Researcher: We are looking at a nanobody against a DUF1565 domain-containing protein from an unclassified Methanothermobacter. Numbering runs sequentially along each chain.
Target sequence: MDIYVNATGGDDNNDGLSWAAAKATIKNATGSAADNDVIWLADGEYTGPDNRNVNIDKKLTITGQSKRVPS
Starting nanobody: QVQLVETGGGLVQTGGSLRLSCKASGRSFIIFDMGWFRQAPGKERDFVAKIRWHDGSTTYADSVKGRFTISRDNASNMVYLLMNNLKPEDTAVYYCAANLLEKLPDGSYRMSYYWGQGTQVTVSS

Predicted structure:
Amino acid sequence: MDIYVNATGGDDNNDGLSWAAAKATIKNATGSAADNDVIWLADGEYTGPDNRNVNIDKKLTITGQSKRVPS
Amino acid sequence: QVQLVETGGGLVQTGGSLRLSCKASGRSFIIFDMGWFRQAPGKERDFVAKIRWHDGSTTYADSVKGRFTISRDNASNMVYLLMNNLKPEDTAVYYCAANLLEKLPDGSYRMSYYWGQGTQVTVSS
């Protein structure tokens, strides 16, 4: 399952199943995930208590939103 | 802060080979992908190759398939680009790039693409 996180535009009350309904925090997304799920992070700064020192004790793939970014 | 540093560029004759290296260094980060892009004078920066850090799977631009090989060393956070059978069209500044999650000193995270400064590859006829 793919779970989407956007620190700027997301909301942890969202289901996280699309970019339009992205979660806001890494902690919420990893808490909702099962082993072998994929967590997609939008580019950005992840701050605040639920984006700080998050323990990830599941076998998750975490990856960025960027596909190919010209500089 | 995470830094990417390329080495191995230079001048080589058509048909020659070069091996580029890139090291990601910093305090605390997790690499998802690393790869190579290139920019010839007056052109856009183009994708060359990338490697997924978790399982080592690779992707290449059509123009380099069969000639270039990307590889990595997980333990040292190094990625390599072996470029064989070089052509004048391969002349460009080659940039290392990494898609990674950096843990900042205050415990927050930054998710972004990080870029090296580039290394020049010149293929003479």
């Amino acid at each position: 399952m793919d779970i989407y996180v956007n620190a700027t535009g997301g909301d942890d009350n969202n289901d996280g199943l699309s970019w339009a309904a992205a979660k806001a925090t890494i902690k919420n997304a990893t808490g909702s995930a099962a082993d072998n799920d994929v967590i997609w992070l939008a580019d950005g700064e992840y701050t605040g208590p639920d984006n700080r020192n998050v323990n990830i004790d599941k076998k998750l793939t975490i990856t960025g939103q960027s596909k190919r970014v010209p500089s | 802060q995470v830094q990417l540093v390329e080495t191995g560029g230079g001048l080589v004759q058509t048909g020659g080979s070069l091996r580029l290296s890139c090291k990601a260094s910093g305090r605390s980060f997790i690499i998802f992908d690393m790869g190579w892009f290139r920019q010839a004078p007056g052109k856009e920066r183009d994708f060359v190759a990338k490697i997924r850090w978790h399982d080592g799977s690779t992707t290449y631009a059509d123009s380099v398939k069969g000639r270039f090989t990307i590889s990595r060393d997980n333990a040292s956070n190094m990625v390599y680009l072996l470029m064989n059978n070089l052509k004048p069209e391969d002349t460009a500044v080659y940039y290392c790039a990494a898609n990674l999650l950096e843990k900042l000193p205050d415990g927050s995270y930054r998710m972004s693409y990080y870029w090296g400064q580039g290394t020049q590859v010149t293929v003479s006829s």
Which part of the target matters here?

Modeller: The modelled site runs along the target's W40 to G48, N51 to V54 and T61 to S71, mostly strands and loops, with I26 from a helix beside them. It mixes greasy residues with charged ones: D43 and E45 are acidic, while R52, K67 and R68 are basic. Structures and outcomes alike are computed, not measured: they rest on how a model rates each interface. The starting nanobody is the first current lead, and it has no reliable pose, so its contacts can't be listed.

Researcher: The first mutant pairs F to D at position 32, in CDR1, with Y to F at position 109, in CDR3. What do they do?

Modeller: Neither old side chain has a dependable contact to lose. The pair is predicted to destabilize the complex, so the lead stays as it was. The new pose is unreliable too, so the contacts explain nothing, and the two effects can't be separated.

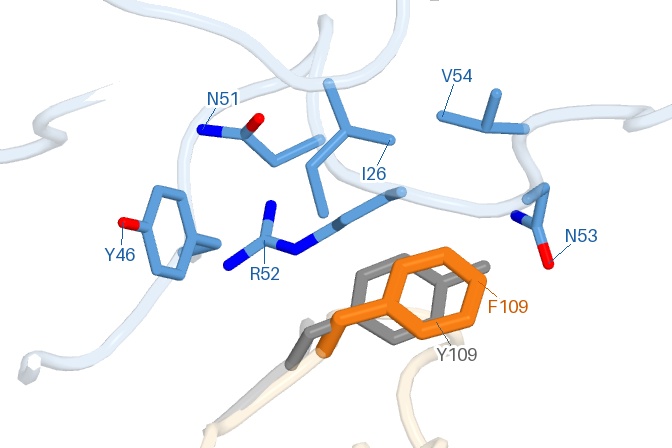
Y109F in the binder, with the old side chain gray, the new one orange and target residues I26, Y46, N51, R52, N53 and V54 blue. Only one of the repeated predictions is pictured each time, with dashes for its possible hydrogen bonds; the text goes by what most predictions agree on, which may be fewer bonds.

Researcher: Take position 109 alone, then: Y to K, trading an aromatic ring for a flexible positive chain.

Modeller: Again there is no trusted contact for Y109 beforehand. Predicted affinity is lower, and the lead keeps its tyrosine. With no reliable pose for K109 either, the cause stays open.

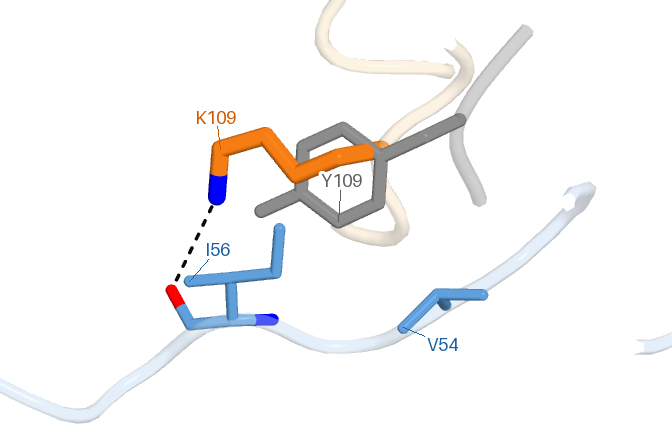
Y109K in the binder, the old binder laid onto the new pose, near target residues V54 and I56.

Researcher: Next, two CDR3 replacements together: K to L at position 103 and R to Y at position 110. Both remove a positive charge.

Modeller: What K103 and R110 touch is still unclear. This double mutant comes out with lower predicted affinity and is set aside. Losing positive charge near an acidic residue such as the target's E45 may hurt, but no reliable contacts confirm that, and either replacement could be responsible.

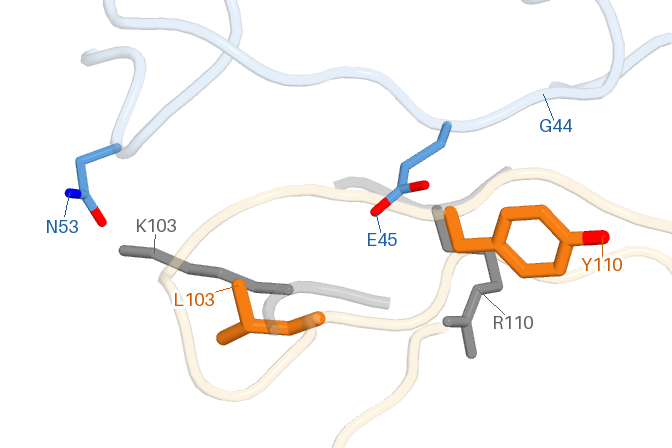
K103L and R110Y in the binder, near target residues G44, E45 and N53.

Researcher: What about D to Q at position 106, also in CDR3? It removes a negative charge but keeps a polar side chain.

Modeller: D106 has no dependable contact in the lead. Predicted affinity is about the same, so Q106 is not carried forward. No clear contact appears with it.

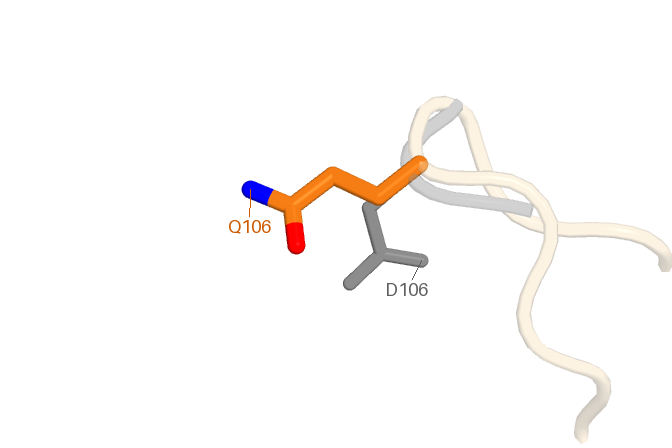
D106Q in the binder, with no target residue close enough to be drawn.

Researcher: Now Y to D at position 109 together with M to K at position 111, two charged side chains in CDR3.

Modeller: Both old residues lack trustworthy contacts. The mutant is predicted to destabilize the complex, and the lead is unchanged. Charge may suit these positions poorly, but the pose is too uncertain to show it or to divide the blame.

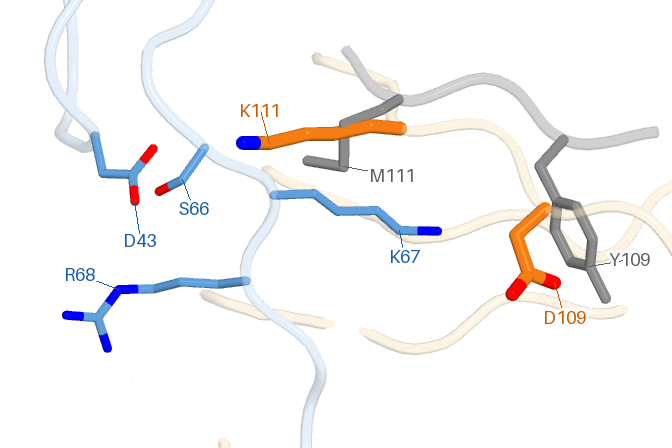
Y109D and M111K in the binder, the old binder laid onto the new pose, near target residues D43, S66, K67 and R68.

Researcher: Consider Y to D at position 113, towards the end of CDR3.

Modeller: Y113 starts without a reliable contact. The replacement is predicted to stabilize the complex, and D113 enters the current lead. A dependable pose now appears, in which D113 packs against the target's R68 and forms a salt bridge with it. That opposite charge probably helps, although the target's acidic D43 is also close.

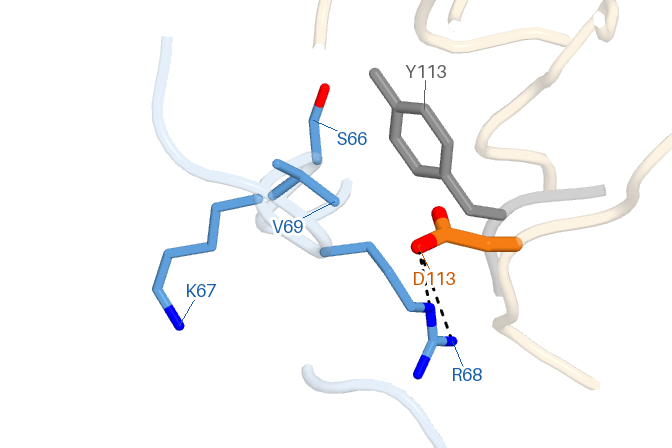
Y113D in the binder, near target residues S66, K67, R68 and V69.

Researcher: With D113 in place, try G to P at position 107. What does that CDR3 glycine do now?

Modeller: Its backbone hydrogen-bonds with the backbone of the target's N53. With proline, predicted affinity is much lower, and the lead keeps G107. No reliable pose remains. A likely reason is that this tight spot has no room for a side chain.

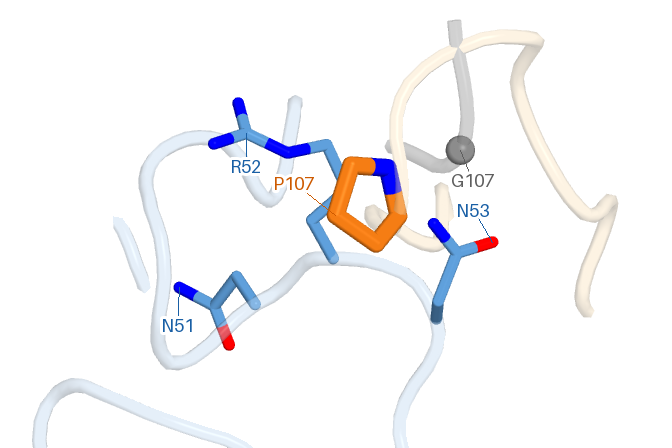
G107P in the binder, laid onto the earlier design's pose, near target residues N51, R52 and N53.

Researcher: Back to CDR1, with F to I at position 32. F32 packs on the target's I62 and T63.

Modeller: This one is predicted to stabilize the complex, so I32 joins the current lead. I32 rests on T63 and G64. Elsewhere, the binder's K50 gains a hydrogen bond to S66 and N99 gains one to D43, H54 packs on T61, and M111 gives up its packing on Y46 and G64. A less bulky, uncharged side chain may simply fit better here.

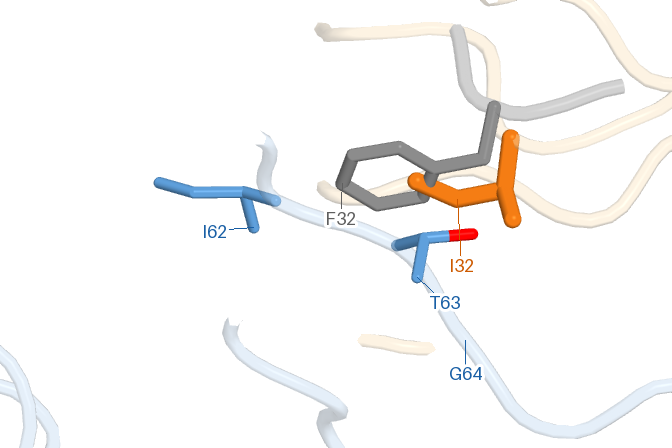
F32I in the binder, near target residues I62, T63 and G64.

Researcher: Does position 107 accept a flexible, charged side chain? The mutant is G to E, and the glycine still has its backbone bond with N53.

Modeller: Predicted affinity falls a long way, so glycine stays. As with proline, the reliable pose disappears, which again suggests that a side chain is poorly tolerated here.

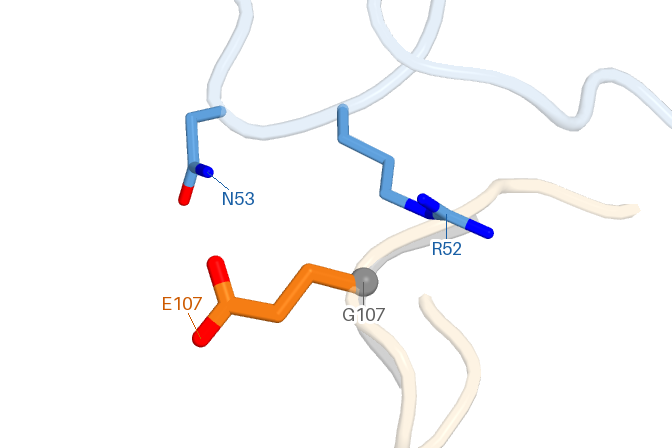
G107E in the binder, near target residues R52 and N53.

Researcher: Two CDR3 replacements next: K to R at position 103 and S to Y at position 108. K103 packs on and hydrogen-bonds to the target's N53, while S108 packs on T47.

Modeller: Together they are predicted to stabilize the complex, and both go into the current lead. R103 keeps the hydrogen bond to N53. Y108 covers T47, G48 and R52, and the binder's D33 gains a hydrogen bond to S66 as K50 loses its own. The larger aromatic surface of Y108 plausibly helps, but the pair doesn't show which replacement matters more.

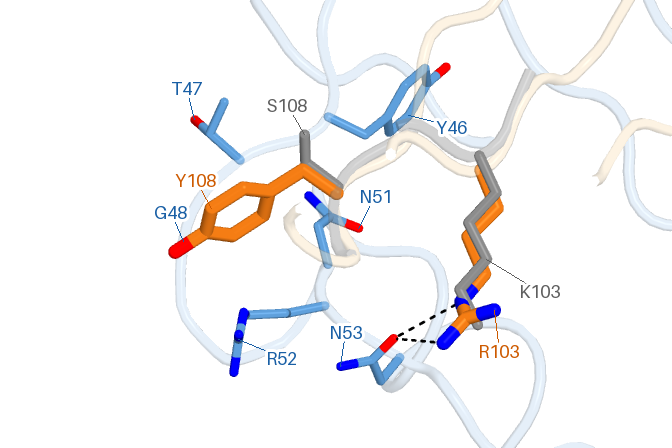
K103R and S108Y in the binder, near target residues Y46, T47, G48, N51, R52 and N53.

Researcher: Revisit position 106, this time with D to S. D106 now bonds to the target's R52 through its own backbone.

Modeller: The mutant is predicted to destabilize the complex severely, so D106 remains. Yet S106 makes the same backbone hydrogen bond to R52. The contacts don't account for the drop.

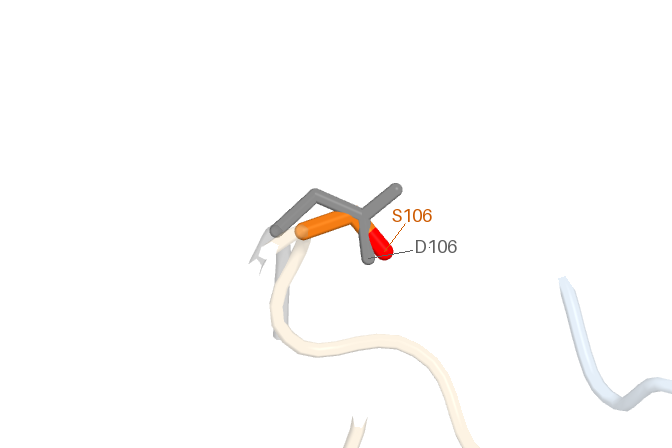
D106S in the binder, with no target residue close enough to be drawn.

Researcher: How about M to R at position 111? M111 packs on the target's L41, A42 and D43, and its backbone bonds with that of G44.

Modeller: Predicted affinity is far lower, and methionine stays. That is surprising on contacts alone: R111 keeps the backbone bond, forms a salt bridge with D43 and hydrogen-bonds to the backbone of L41 and Q65. It gives up packing on L41, while the binder's D33 loses a salt bridge with R68. The listed contacts don't settle why the result is so poor.

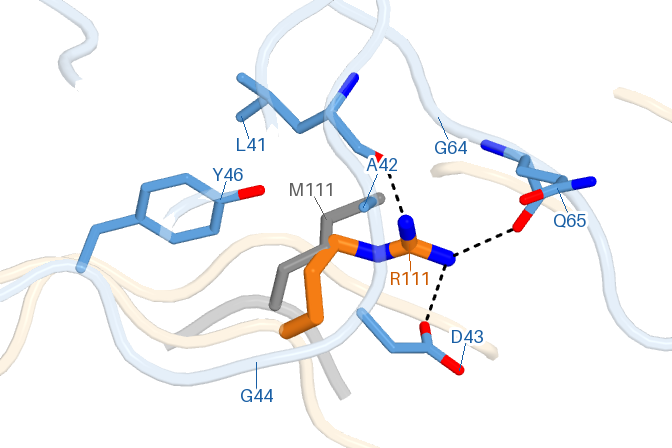
M111R in the binder, near target residues L41, A42, D43, G44, Y46, G64 and Q65.

Researcher: Now Y to S at position 108 with M to E at position 111. The tyrosine covers T47, G48 and R52; the methionine still packs on L41, A42 and D43.

Modeller: This pair costs a great deal of predicted affinity, and neither replacement is kept. Both residues lose their dependable contacts. Removing the ring and placing a negative charge near the target's D43 could each contribute, but they aren't isolated.

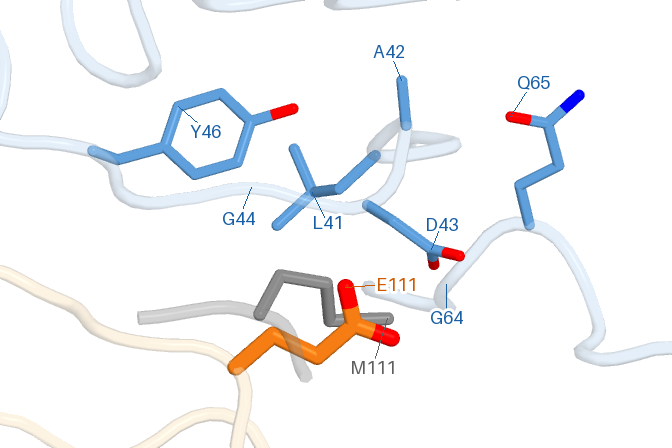
M111E in the binder, near target residues L41, A42, D43, G44, Y46, G64 and Q65.

Researcher: Try R to Y at position 52, in CDR2, plus M to I at position 111. R52 hydrogen-bonds to the target's T63 and S66 and to the backbone of G64.

Modeller: The double mutant is predicted to be much less stable as a complex, so the lead stands. Y52 makes only slight contact with T63 and G64, whereas I111 keeps the methionine's contacts and adds Y46. The lost hydrogen bonds of R52 are the likelier cause, though the pair can't prove it.

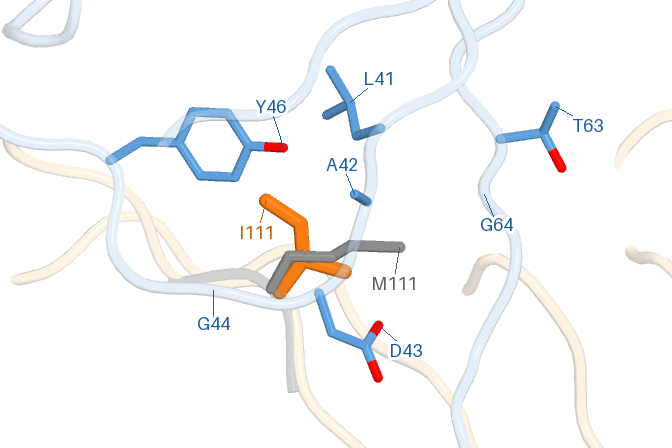
M111I in the binder, near target residues L41, A42, D43, G44, Y46, T63 and G64.

Researcher: And R to E at position 52 with R to N at position 110? R110 packs on the target's E45 and forms a salt bridge with it.

Modeller: Predicted affinity is lower, and both arginines stay. E52 has only a faint contact with T63, and N110 just grazes G44 and E45. Losing the arginines' polar and charged contacts fits the result, without showing which loss counts more.

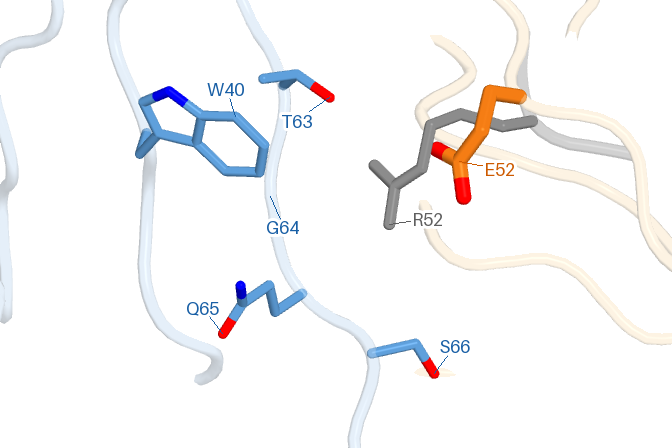
R52E in the binder, near target residues W40, T63, G64, Q65 and S66.

Researcher: In CDR1, combine I to T at position 32 with D to E at position 33. I32 packs on T63 and G64; D33 hydrogen-bonds to S66 and has a salt bridge with R68.

Modeller: The pair is predicted to stabilize the complex, and both replacements enter the current lead. T32 still packs on T63. E33 trades the salt bridge for packing on S66 and a hydrogen bond to the backbone of K67, while keeping its bond to S66. K50 also regains its bond to S66. The longer acidic side chain may reach more of this strip, but its share of the gain isn't isolated.

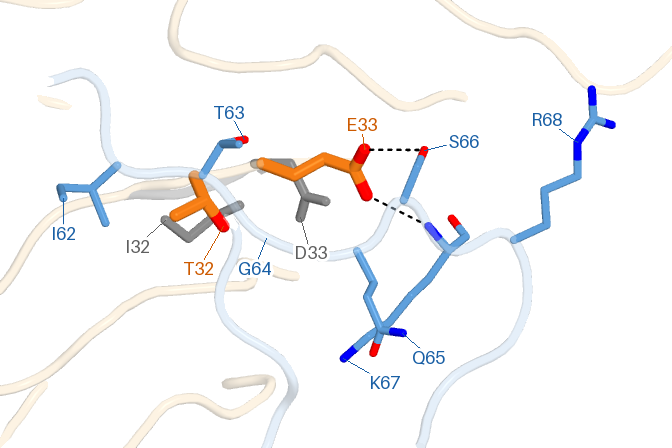
I32T and D33E in the binder, near target residues I62, T63, G64, Q65, S66, K67 and R68.

Researcher: Then test E to L at position 33, similar in size but greasy. It puts those contacts with S66 and K67 at stake.

Modeller: Predicted affinity drops sharply, so E33 stays. L33 packs on V69 instead, the pose shifts, K50 loses its bond to S66, and the binder's F37 and F47 lose R68. Leucine can't replace the hydrogen bonds of E33, which probably explains much of the loss.

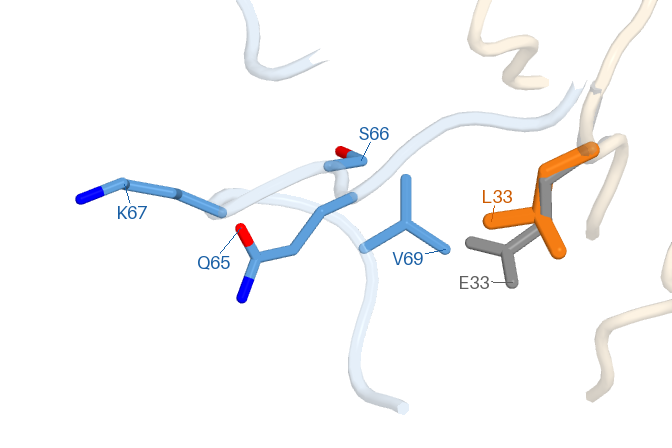
E33L in the binder, near target residues Q65, S66, K67 and V69.

Researcher: Consider Y to A at position 109. Y109 now packs on the target's I26, N51, R52 and V54, bonds to the backbone of V54, and pairs backbone to backbone with Y46.

Modeller: The mutant is predicted to destabilize the complex strongly, and the tyrosine remains. A109 has no reliable contacts. Alanine lacks both the ring and the polar group, so the loss of that broad contact is a reasonable explanation.

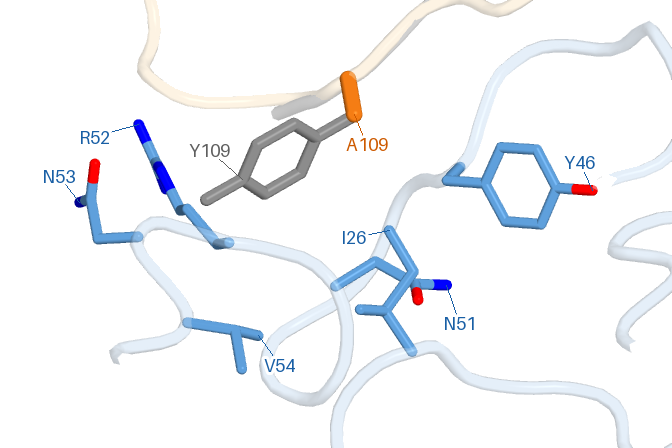
Y109A in the binder, near target residues I26, Y46, N51, R52, N53 and V54.

Researcher: Which design is best overall, and how does it compare with the start?

Modeller: It is the current lead, carrying F32T, D33E, K103R, S108Y and Y113D relative to the start. Its predicted affinity is far higher, and its modelled interface is now a confident one. D113 ends up in a salt bridge with the target's K67 and a hydrogen bond to S71.
Final nanobody: QVQLVETGGGLVQTGGSLRLSCKASGRSFIITEMGWFRQAPGKERDFVAKIRWHDGSTTYADSVKGRFTISRDNASNMVYLLMNNLKPEDTAVYYCAANLLERLPDGYYRMSDYWGQGTQVTVSS

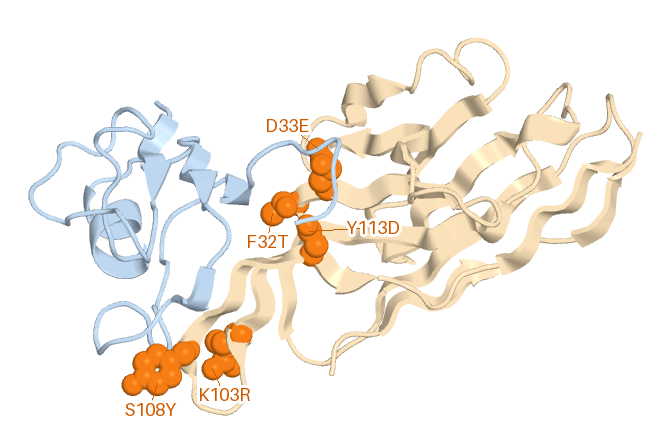
The whole final complex, with the target pale blue, the binder pale orange and the side chains that differ from the start shown as orange spheres.

Researcher: So what does this target want from a binder?

Modeller: The predictions favor a CDR3 that lies across the target's L41 to V54. Keep tyrosine at 109: lysine and alanine each lower predicted affinity on their own. Keep glycine at 107, where both side chains tried do badly. Tyrosine at 108 and arginine at 103 are favored as a pair, and arginine at 110 suits the target's E45, though its replacements never came alone. Methionine at 111 is the safest choice; arginine fails there by itself despite new polar contacts.

Around T63 to S71, the predictions favor acids at 113 and 33, near K67 and R68. Leucine at 33 is clearly disfavored. Arginine at 52 looks useful for its hydrogen bonds, but it too was replaced only alongside other residues. At 32, a smaller uncharged side chain seems better than phenylalanine.

Position 106 remains a puzzle: glutamine changed little in the starting design, serine hurt badly in a later one, and the contacts don't say why. The broader caution is that an added salt bridge doesn't guarantee a better prediction, and lost packing or hydrogen bonds often accompany a worse one.